The target was the competence-specific regulator from Amphritea balenae.

Target sequence: MAALPGLGPKSAQWLAQVGIITEQQLRKLGPVRAFLLLERGCSVKPSLNFLYAMVGALEERHWQDVALHDKARLLMELESYREMDQFFE

Starting nanobody, numbered sequentially along the chain: QVQLVESGGGSVQAGGSLRLSCAASGYLDDIDPVAWFRQAPGKGDERVAVIYILTGYTNYADSVKGRFTISQDNAKNTVYLQMNSLKPEDTALYYCASLDYGSTSPSGINWGQGTQVTVSS

The predicted pose of the binder on its target:
């Protein structure tokens, strides 16, 4: 889908299942929270590579560079948001 | 930080209805999710209902399913809790909380002060 540059059409389908159809929506929500929306609402459980791909698409970086340099930070943000999500859910 | 102000509480007889409002000081687009909690006398806090502003997804505590409905009105920057078929056990201080949009940490949580609901037999 052309609205999500750097992500393939399957990725765009998954994001659309949770209401994310534009780059602006993904950028405002952030890739960490988008990833956790997909875990709950998508028919397929996303891999961490998909998290890295979303970060890479937004930051114009290859997903492998994101995985190499940002993994620890992203995992910390994921765990923090899981706690917040459980608090509200 | 967004401020939340609840209103609509009061006293009703069992079987009655009330609608609570959670008014945000800014845009609803700047917070996600918004939830209602309640604290009954002698009990801990209970998560009553949540709405995810971005997706419209809602969820409810089992004790209120079918009786309570959470909704949003973006034009008024307000989240509502419609409470029907009220029971004495619904008596509590009701308050809303939200998370700043994009936040992943507790520092992004906004708390309301609460509104009292009292349901008499």
């Amino acid at each position: 889908m052309a609205a999500l540059p750097g992500l393939g059409p399957k990725s765009a389908q998954w994001l659309a299942q949770v209401g994310i159809i534009t780059e602006q929506q993904l950028r405002k929500l952030g890739p960490v929270r988008a990833f956790l929306l997909l875990e709950r609402g998508c028919s397929v459980k996303p891999s961490l590579n998909f998290l890295y791909a979303m970060v890479g698409a937004l930051e114009e970086r290859h997903w492998q560079d994101v995985a190499l340099h940002d993994k620890a930070r992203l995992l910390m943000e994921l765990e923090s948001y899981r706690e917040m999500d459980q608090f509200f859910e | 930080q967004v401020q939340l102000v609840e209103s609509g509480g009061g006293s009703v007889q069992a079987g009655g209805s009330l609608r609570l409002s959670c008014a945000a000081s800014g845009y609803l687009d700047d917070i996600d999710p918004v939830a209602w909690f309640r604290q009954a006398p002698g009990k801990g806090d209970e998560r009553v209902a949540v709405i995810y502003i971005l997706t419209g997804y809602t969820n409810y505590a089992d004790s209120v399913k079918g009786r309570f409905t959470i909704s949003q009105d973006n034009a008024k920057n307000t989240v509502y809790l419609q409470m029907n078929s009220l029971k004495p056990e619904d008596t509590a201080l009701y308050y809303c909380a939200s998370l700043d949009y994009g936040s992943t940490s507790p520092s992004g949580i906004n708390w309301g002060q609460g509104t009292q609901v009292t349901v008499s037999s």

All structures and outcomes described here were predicted by computer rather than measured, and real binding may differ.

## Trial 1: position 101

With the mutation Y to F at position 101, in the binder's CDR3, the modelled interface deteriorated sharply against the reference (the best design so far, here the starting one). Y101 had rested on target K28 and L29. The variant could not be placed reliably, and these contacts did not explain why losing a hydroxyl cost so much.

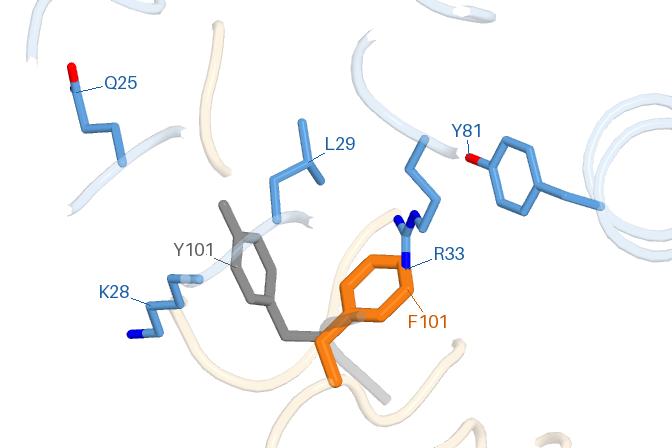
Y to F at position 101, laid onto the earlier pose near K28, L29 and R33, with the old side chain gray, the new one orange and target residues blue. The close-ups each come from a single predicted structure, whose polar contacts are dashed; the description keeps to bonds found in a majority of the models.

## Trial 2: positions 99 and 106

L to G at position 99 was combined with P to R at position 106, both in CDR3, and the modelled interface deteriorated. L99 had lain against target Y81 and F88, and P106 against M84. Removing a side chain and a rigid proline may have loosened the loop, but the variant's placement was uncertain and the two effects were inseparable.

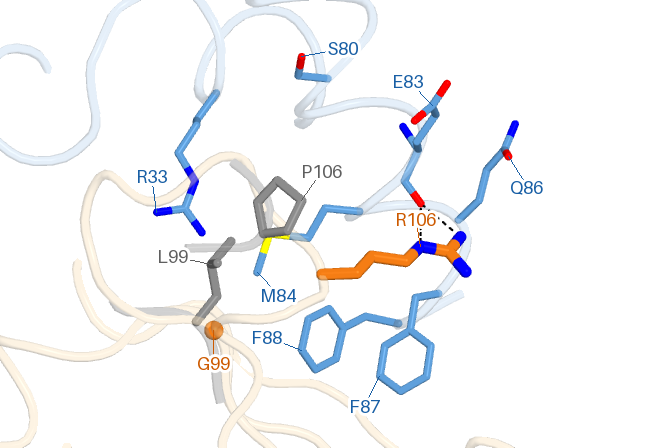
L to G at position 99 and P to R at position 106, near target M84, F87 and F88.

## Trial 3: position 105

After S to G at position 105, the modelled interface deteriorated. This CDR3 serine had only grazed target S80 and M84. No dependable pose emerged, perhaps because glycine made the loop too flexible.

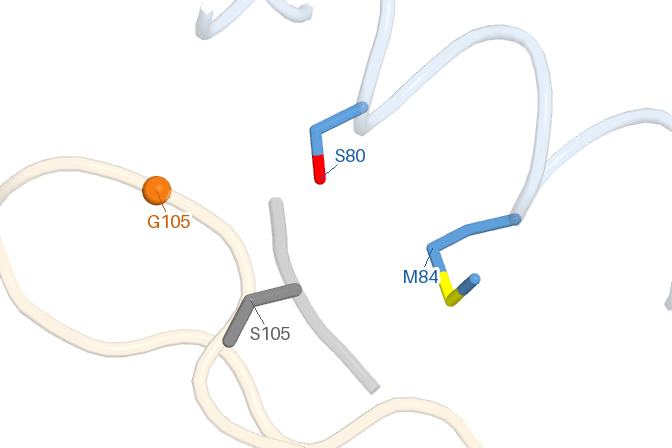
S to G at position 105, laid onto the earlier pose beside target S80 and M84.

## Trial 4: position 29

Changing D to T at position 29, in CDR1, caused the modelled interface to deteriorate. D29 had formed a backbone hydrogen bond with target K28. Threonine removed a negative charge near that lysine, a possible cost, although the variant's contacts remained unresolved.

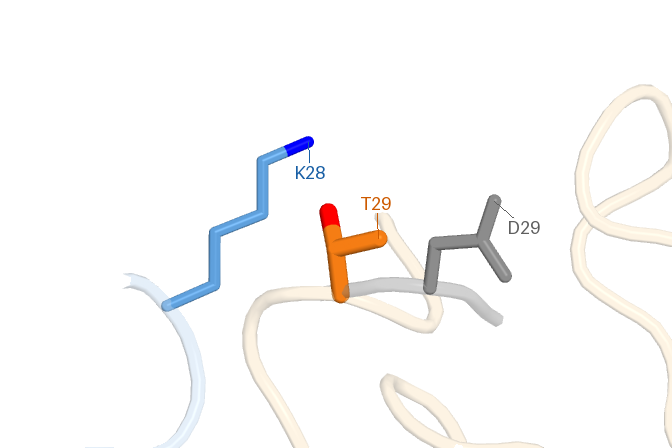
D to T at position 29, beside target K28.

## Trial 5: position 97

The mutation A to P at position 97 also made the modelled interface deteriorate, leaving its geometry uncertain. A97, at the base of CDR3, had made only marginal contact with target F88. Proline, which lacks a backbone NH, may have distorted the strand entering the loop.

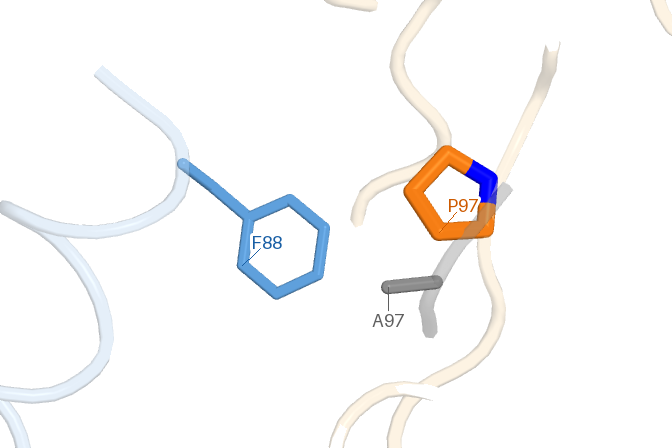
A to P at position 97, near target F88.

## Trial 6: position 103

With S to D at position 103, in CDR3, the modelled interface deteriorated and no reliable pose was found. S103 had shared a backbone hydrogen bond with target R33. Aspartate might have complemented that arginine, so the contacts offered no clear explanation.

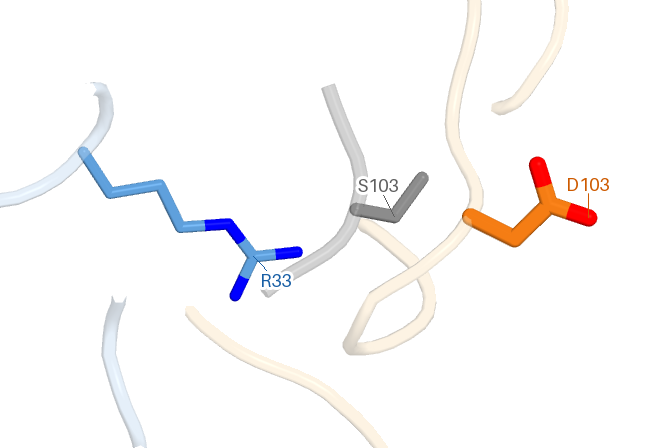
S to D at position 103, beside target R33.

## Trial 7: position 55

Replacing T with V at position 55, in CDR2, improved the modelled interface. T55 had merely brushed target V18 and L37, whereas valine settled against G19 and I20. Exchanging a hydroxyl for a methyl group probably suited this largely nonpolar patch.

The pose also shifted. Binder Y52 reached target L37, L54 reached K28, and D29 traded its backbone hydrogen bond to K28 for a salt bridge. Framework R47 lost its contacts with target Q86 and F87. The variant became the reference.

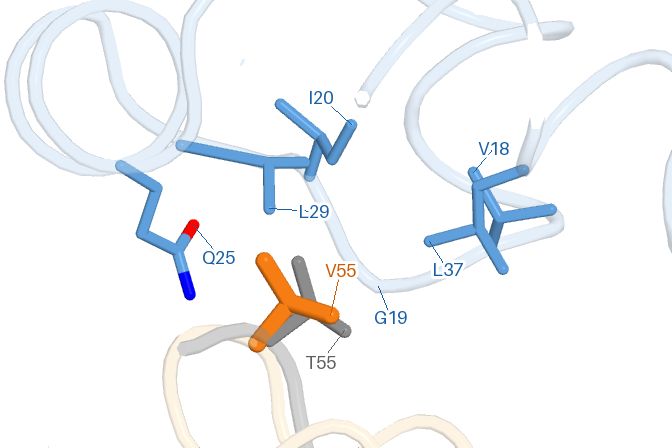
T to V at position 55, with the old binder laid onto the new pose near target V18, G19, I20 and L37.

## Trial 8: positions 99 and 106

When L to S at position 99 accompanied P to R at position 106, the modelled interface improved. Serine kept leucine's contact with target F88 but gave up M84. P106 had no consistent partner in the shifted pose, while the longer arginine lay against target F87.

Binder Y52 and Y101 gained hydrogen bonds to target D85 and the K28 backbone, respectively, although D29 and D32 lost their salt bridges to target K28 and R33. Both mutations entered the reference, and neither could be credited alone. Trial 2 had also included R106, but with G99 and before the pose shifted.

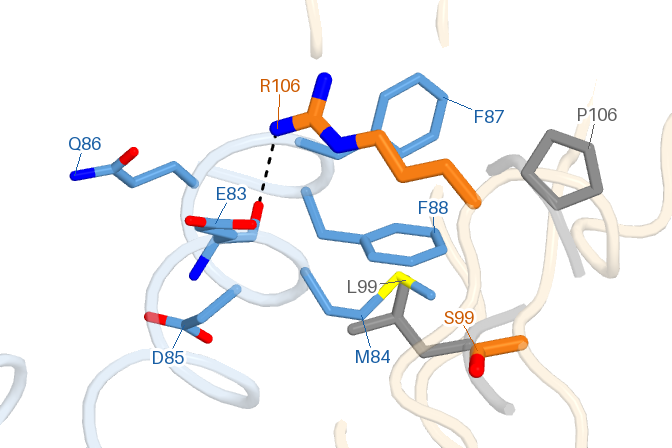
L to S at position 99 and P to R at position 106, near target M84, F87 and F88.

## Trial 9: positions 54 and 102

Pairing L to H at position 54 (CDR2) with G to K at position 102 (CDR3) led the modelled interface to deteriorate. Histidine retained leucine's contact with target K28 but lost L29, while lysine preserved the backbone hydrogen bond to target Y81. Binder Y52 lost its bond to D85, and V55 left G19. Poorer nonpolar packing was a plausible cause, but neither mutation was isolated.

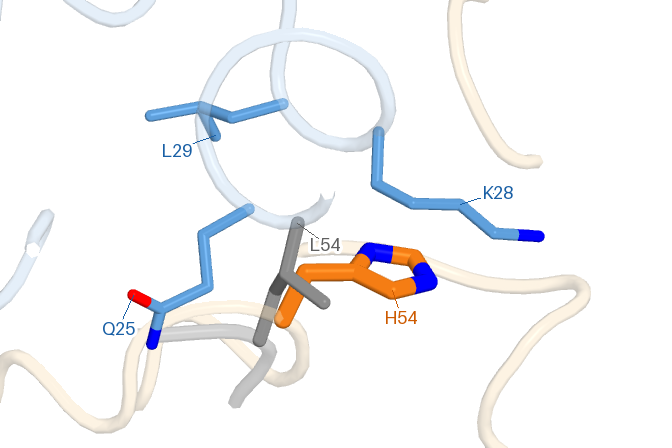
L to H at position 54, near target Q25, K28 and L29.

## Trial 10: positions 33 and 54

Under P to L at position 33 (CDR1) and L to V at position 54, the modelled interface deteriorated. Leucine still met target F88, and valine added Q25 to the existing K28 and L29 contacts. Binder D32 regained its salt bridge to target R33, but Y52 lost L37 and V55 lost G19. Either mutation might have unsettled CDR2.

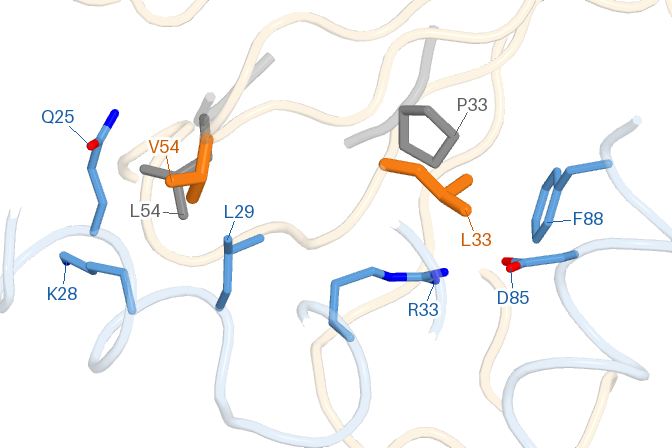
P to L at position 33 and L to V at position 54, near target K28, L29 and F88.

## Trial 11: position 101

Substituting L for Y at position 101 made the modelled interface deteriorate. Tyrosine had lain against target K28 and R33, hydrogen bonding to R33 and to the backbone of K28 and L29. Leucine kept only the packing against K28, and new polar contacts elsewhere did not compensate. A flat ring probably fitted these long side chains better than a branched group did.

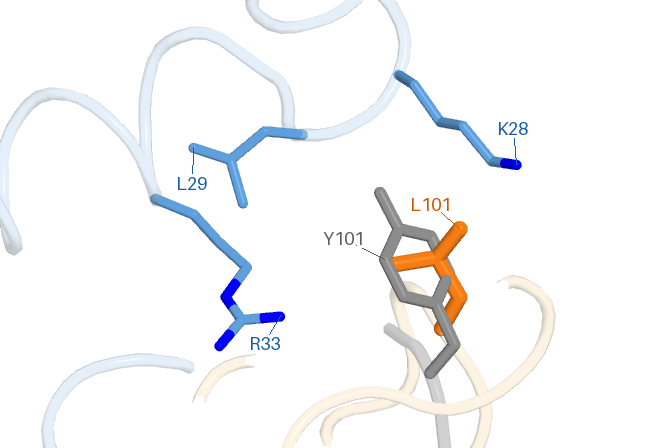
Y to L at position 101, near target K28, L29 and R33.

## Trial 12: position 52

The CDR2 mutation Y to W at position 52 left a modelled interface that had deteriorated. Tryptophan still touched target L37 and D85, but lacked tyrosine's hydrogen bonds to R40 and D85, and binder Y101 lost its hold on target R33. The site appeared to prefer a smaller ring bearing a hydroxyl.

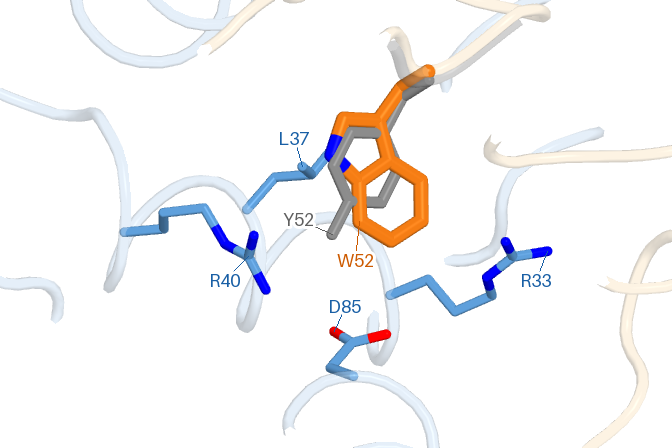
Y to W at position 52, near target L37, R40 and D85.

## Trial 13: position 101

Y to F at position 101 was tried again, and the modelled interface improved, making this variant the reference. Phenylalanine gave up tyrosine's hydrogen bonds but, unlike leucine, stayed against both target K28 and R33. In this pose the ring seemed to matter more than the hydroxyl, though the contacts did not explain the gain itself. The contrast with trial 1 suggested a dependence on the mutations adopted in between.

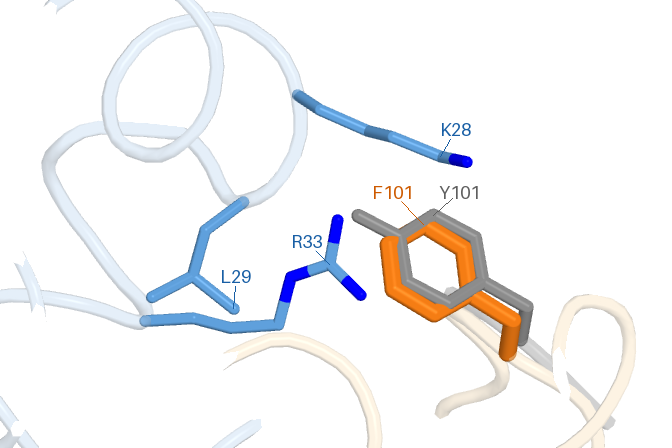
Y to F at position 101, near target K28, L29 and R33.

## Trial 14: positions 97 and 102

With A to Y at position 97 and G to T at position 102, the modelled interface deteriorated severely, and the binder could not be positioned with confidence. A97 had been at the fringe of target F88, and G102 had made a backbone hydrogen bond with Y81. Either larger side chain could have disturbed CDR3.

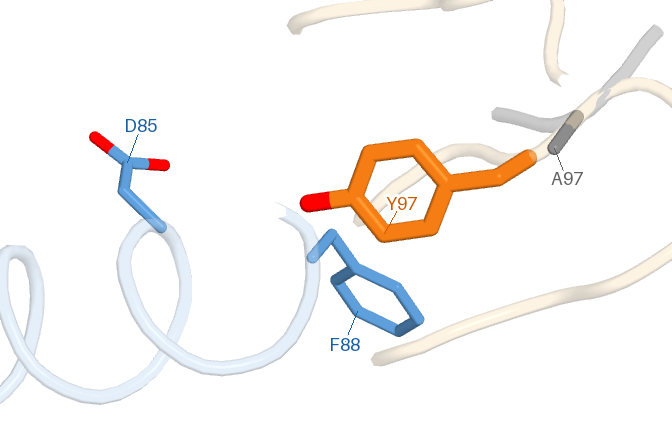
A to Y at position 97, near target D85 and F88.

## Trial 15: position 98

A large deterioration of the modelled interface followed S to D at position 98. This CDR3 serine had scarcely contacted target F88. A charge near that hydrophobic ring may have been unfavorable, but there was no trustworthy pose to confirm it.

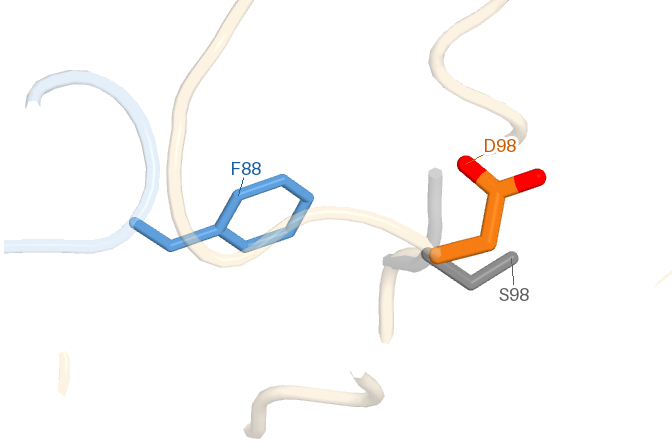
S to D at position 98, laid onto the earlier pose near target F88.

## Trial 16: position 104

T to S at position 104, in CDR3, left the modelled interface essentially unchanged. Both residues sat against target S80 and Y81, suggesting that threonine's methyl group contributed little. The reference kept T104.

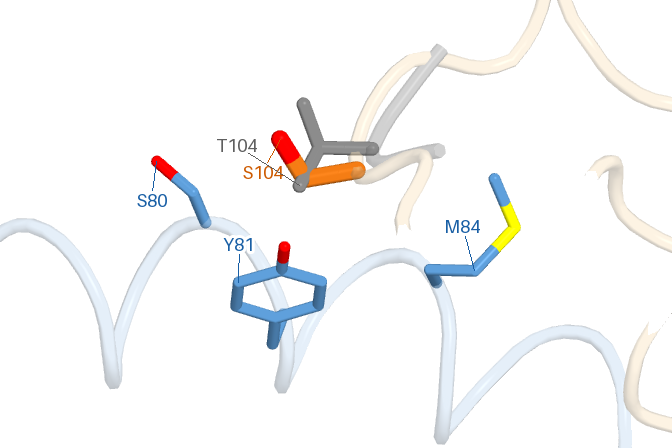
T to S at position 104, beside target S80 and Y81.

## Trial 17: position 50

On changing V to W at position 50, in CDR2, the modelled interface deteriorated greatly. Valine had been only loosely in contact with target R40 and F88. The variant had no well-defined placement, possibly because tryptophan was too bulky for the space.

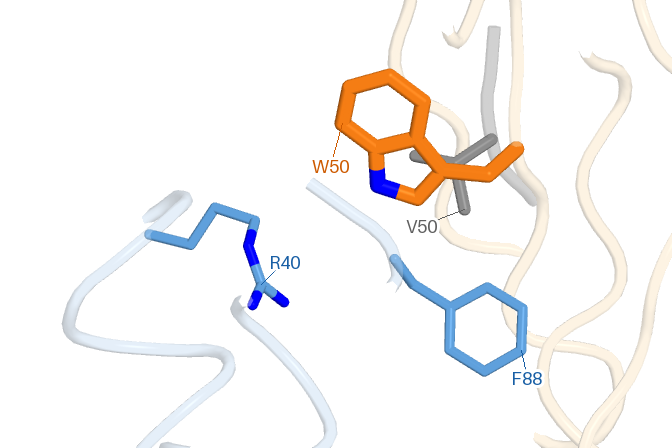
V to W at position 50, near target R40 and F88.

## Trial 18: position 52

The mutation Y to M at position 52 brought a steep deterioration of the modelled interface, with no credible pose. Y52 had rested against target L37 and R40 and hydrogen bonded to R40 and D85. Methionine, like tryptophan, lacked the hydroxyl, and losing the ring as well may explain its larger penalty.

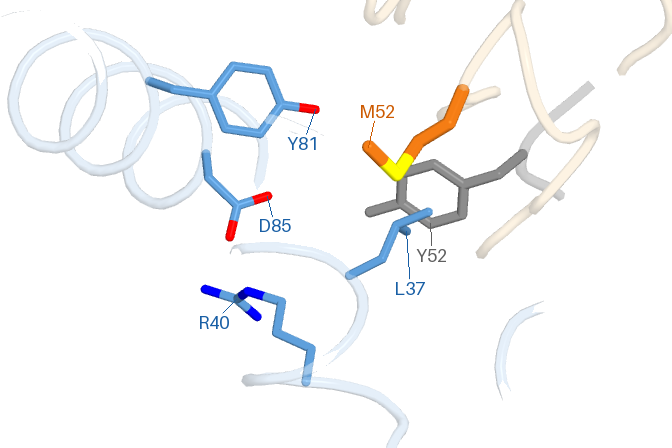
Y to M at position 52, near target L37, R40 and D85.

## The resulting design

The best design came from trial 13 and carried T to V at position 55, L to S at position 99, Y to F at position 101 and P to R at position 106. Its modelled interface was confidently predicted and greatly improved over the start.

Final sequence: QVQLVESGGGSVQAGGSLRLSCAASGYLDDIDPVAWFRQAPGKGDERVAVIYILVGYTNYADSVKGRFTISQDNAKNTVYLQMNSLKPEDTALYYCASSDFGSTSRSGINWGQGTQVTVSS

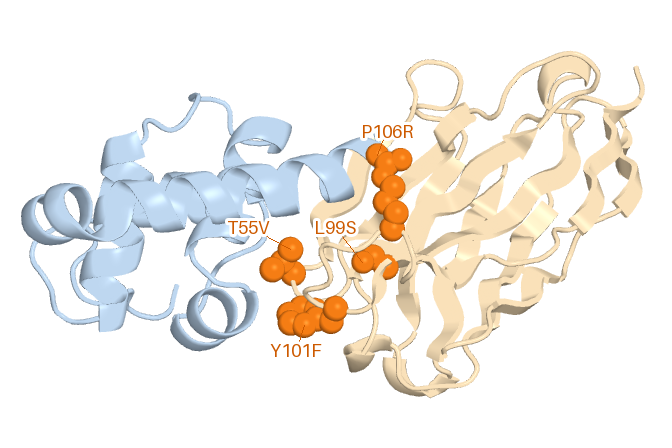
The whole final complex, with the target pale blue, the binder pale orange and side chains that differ from the start as orange spheres.

The predictions favored a largely nonpolar cover for target M84, F87 and F88, supplied by binder P33, A35, F37, I109 and W111. S99 and R106, supported only as a pair, joined this patch, with R106 also hydrogen bonding to the target's E83 backbone. In CDR2, they favored tyrosine at position 52 for target L37, R40 and D85, and a small nonpolar residue at position 55 beside G19. Binder L54 covered target K28 and L29, while Y57 spanned V18, L37, R40 and G41. Against target K28 and R33, position 101 called for an aromatic ring, with phenylalanine preferred only in the later background. Binder G102 and T104 met target Y81, and serine served about as well at position 104.

The predictions disfavored bulk at position 50, tryptophan or methionine at 52, proline at 97, aspartate at 98 or 103, and glycine at 105, although several of these were tried only in the starting design. Regaining a salt bridge to target R33 was not enough to offset packing lost elsewhere.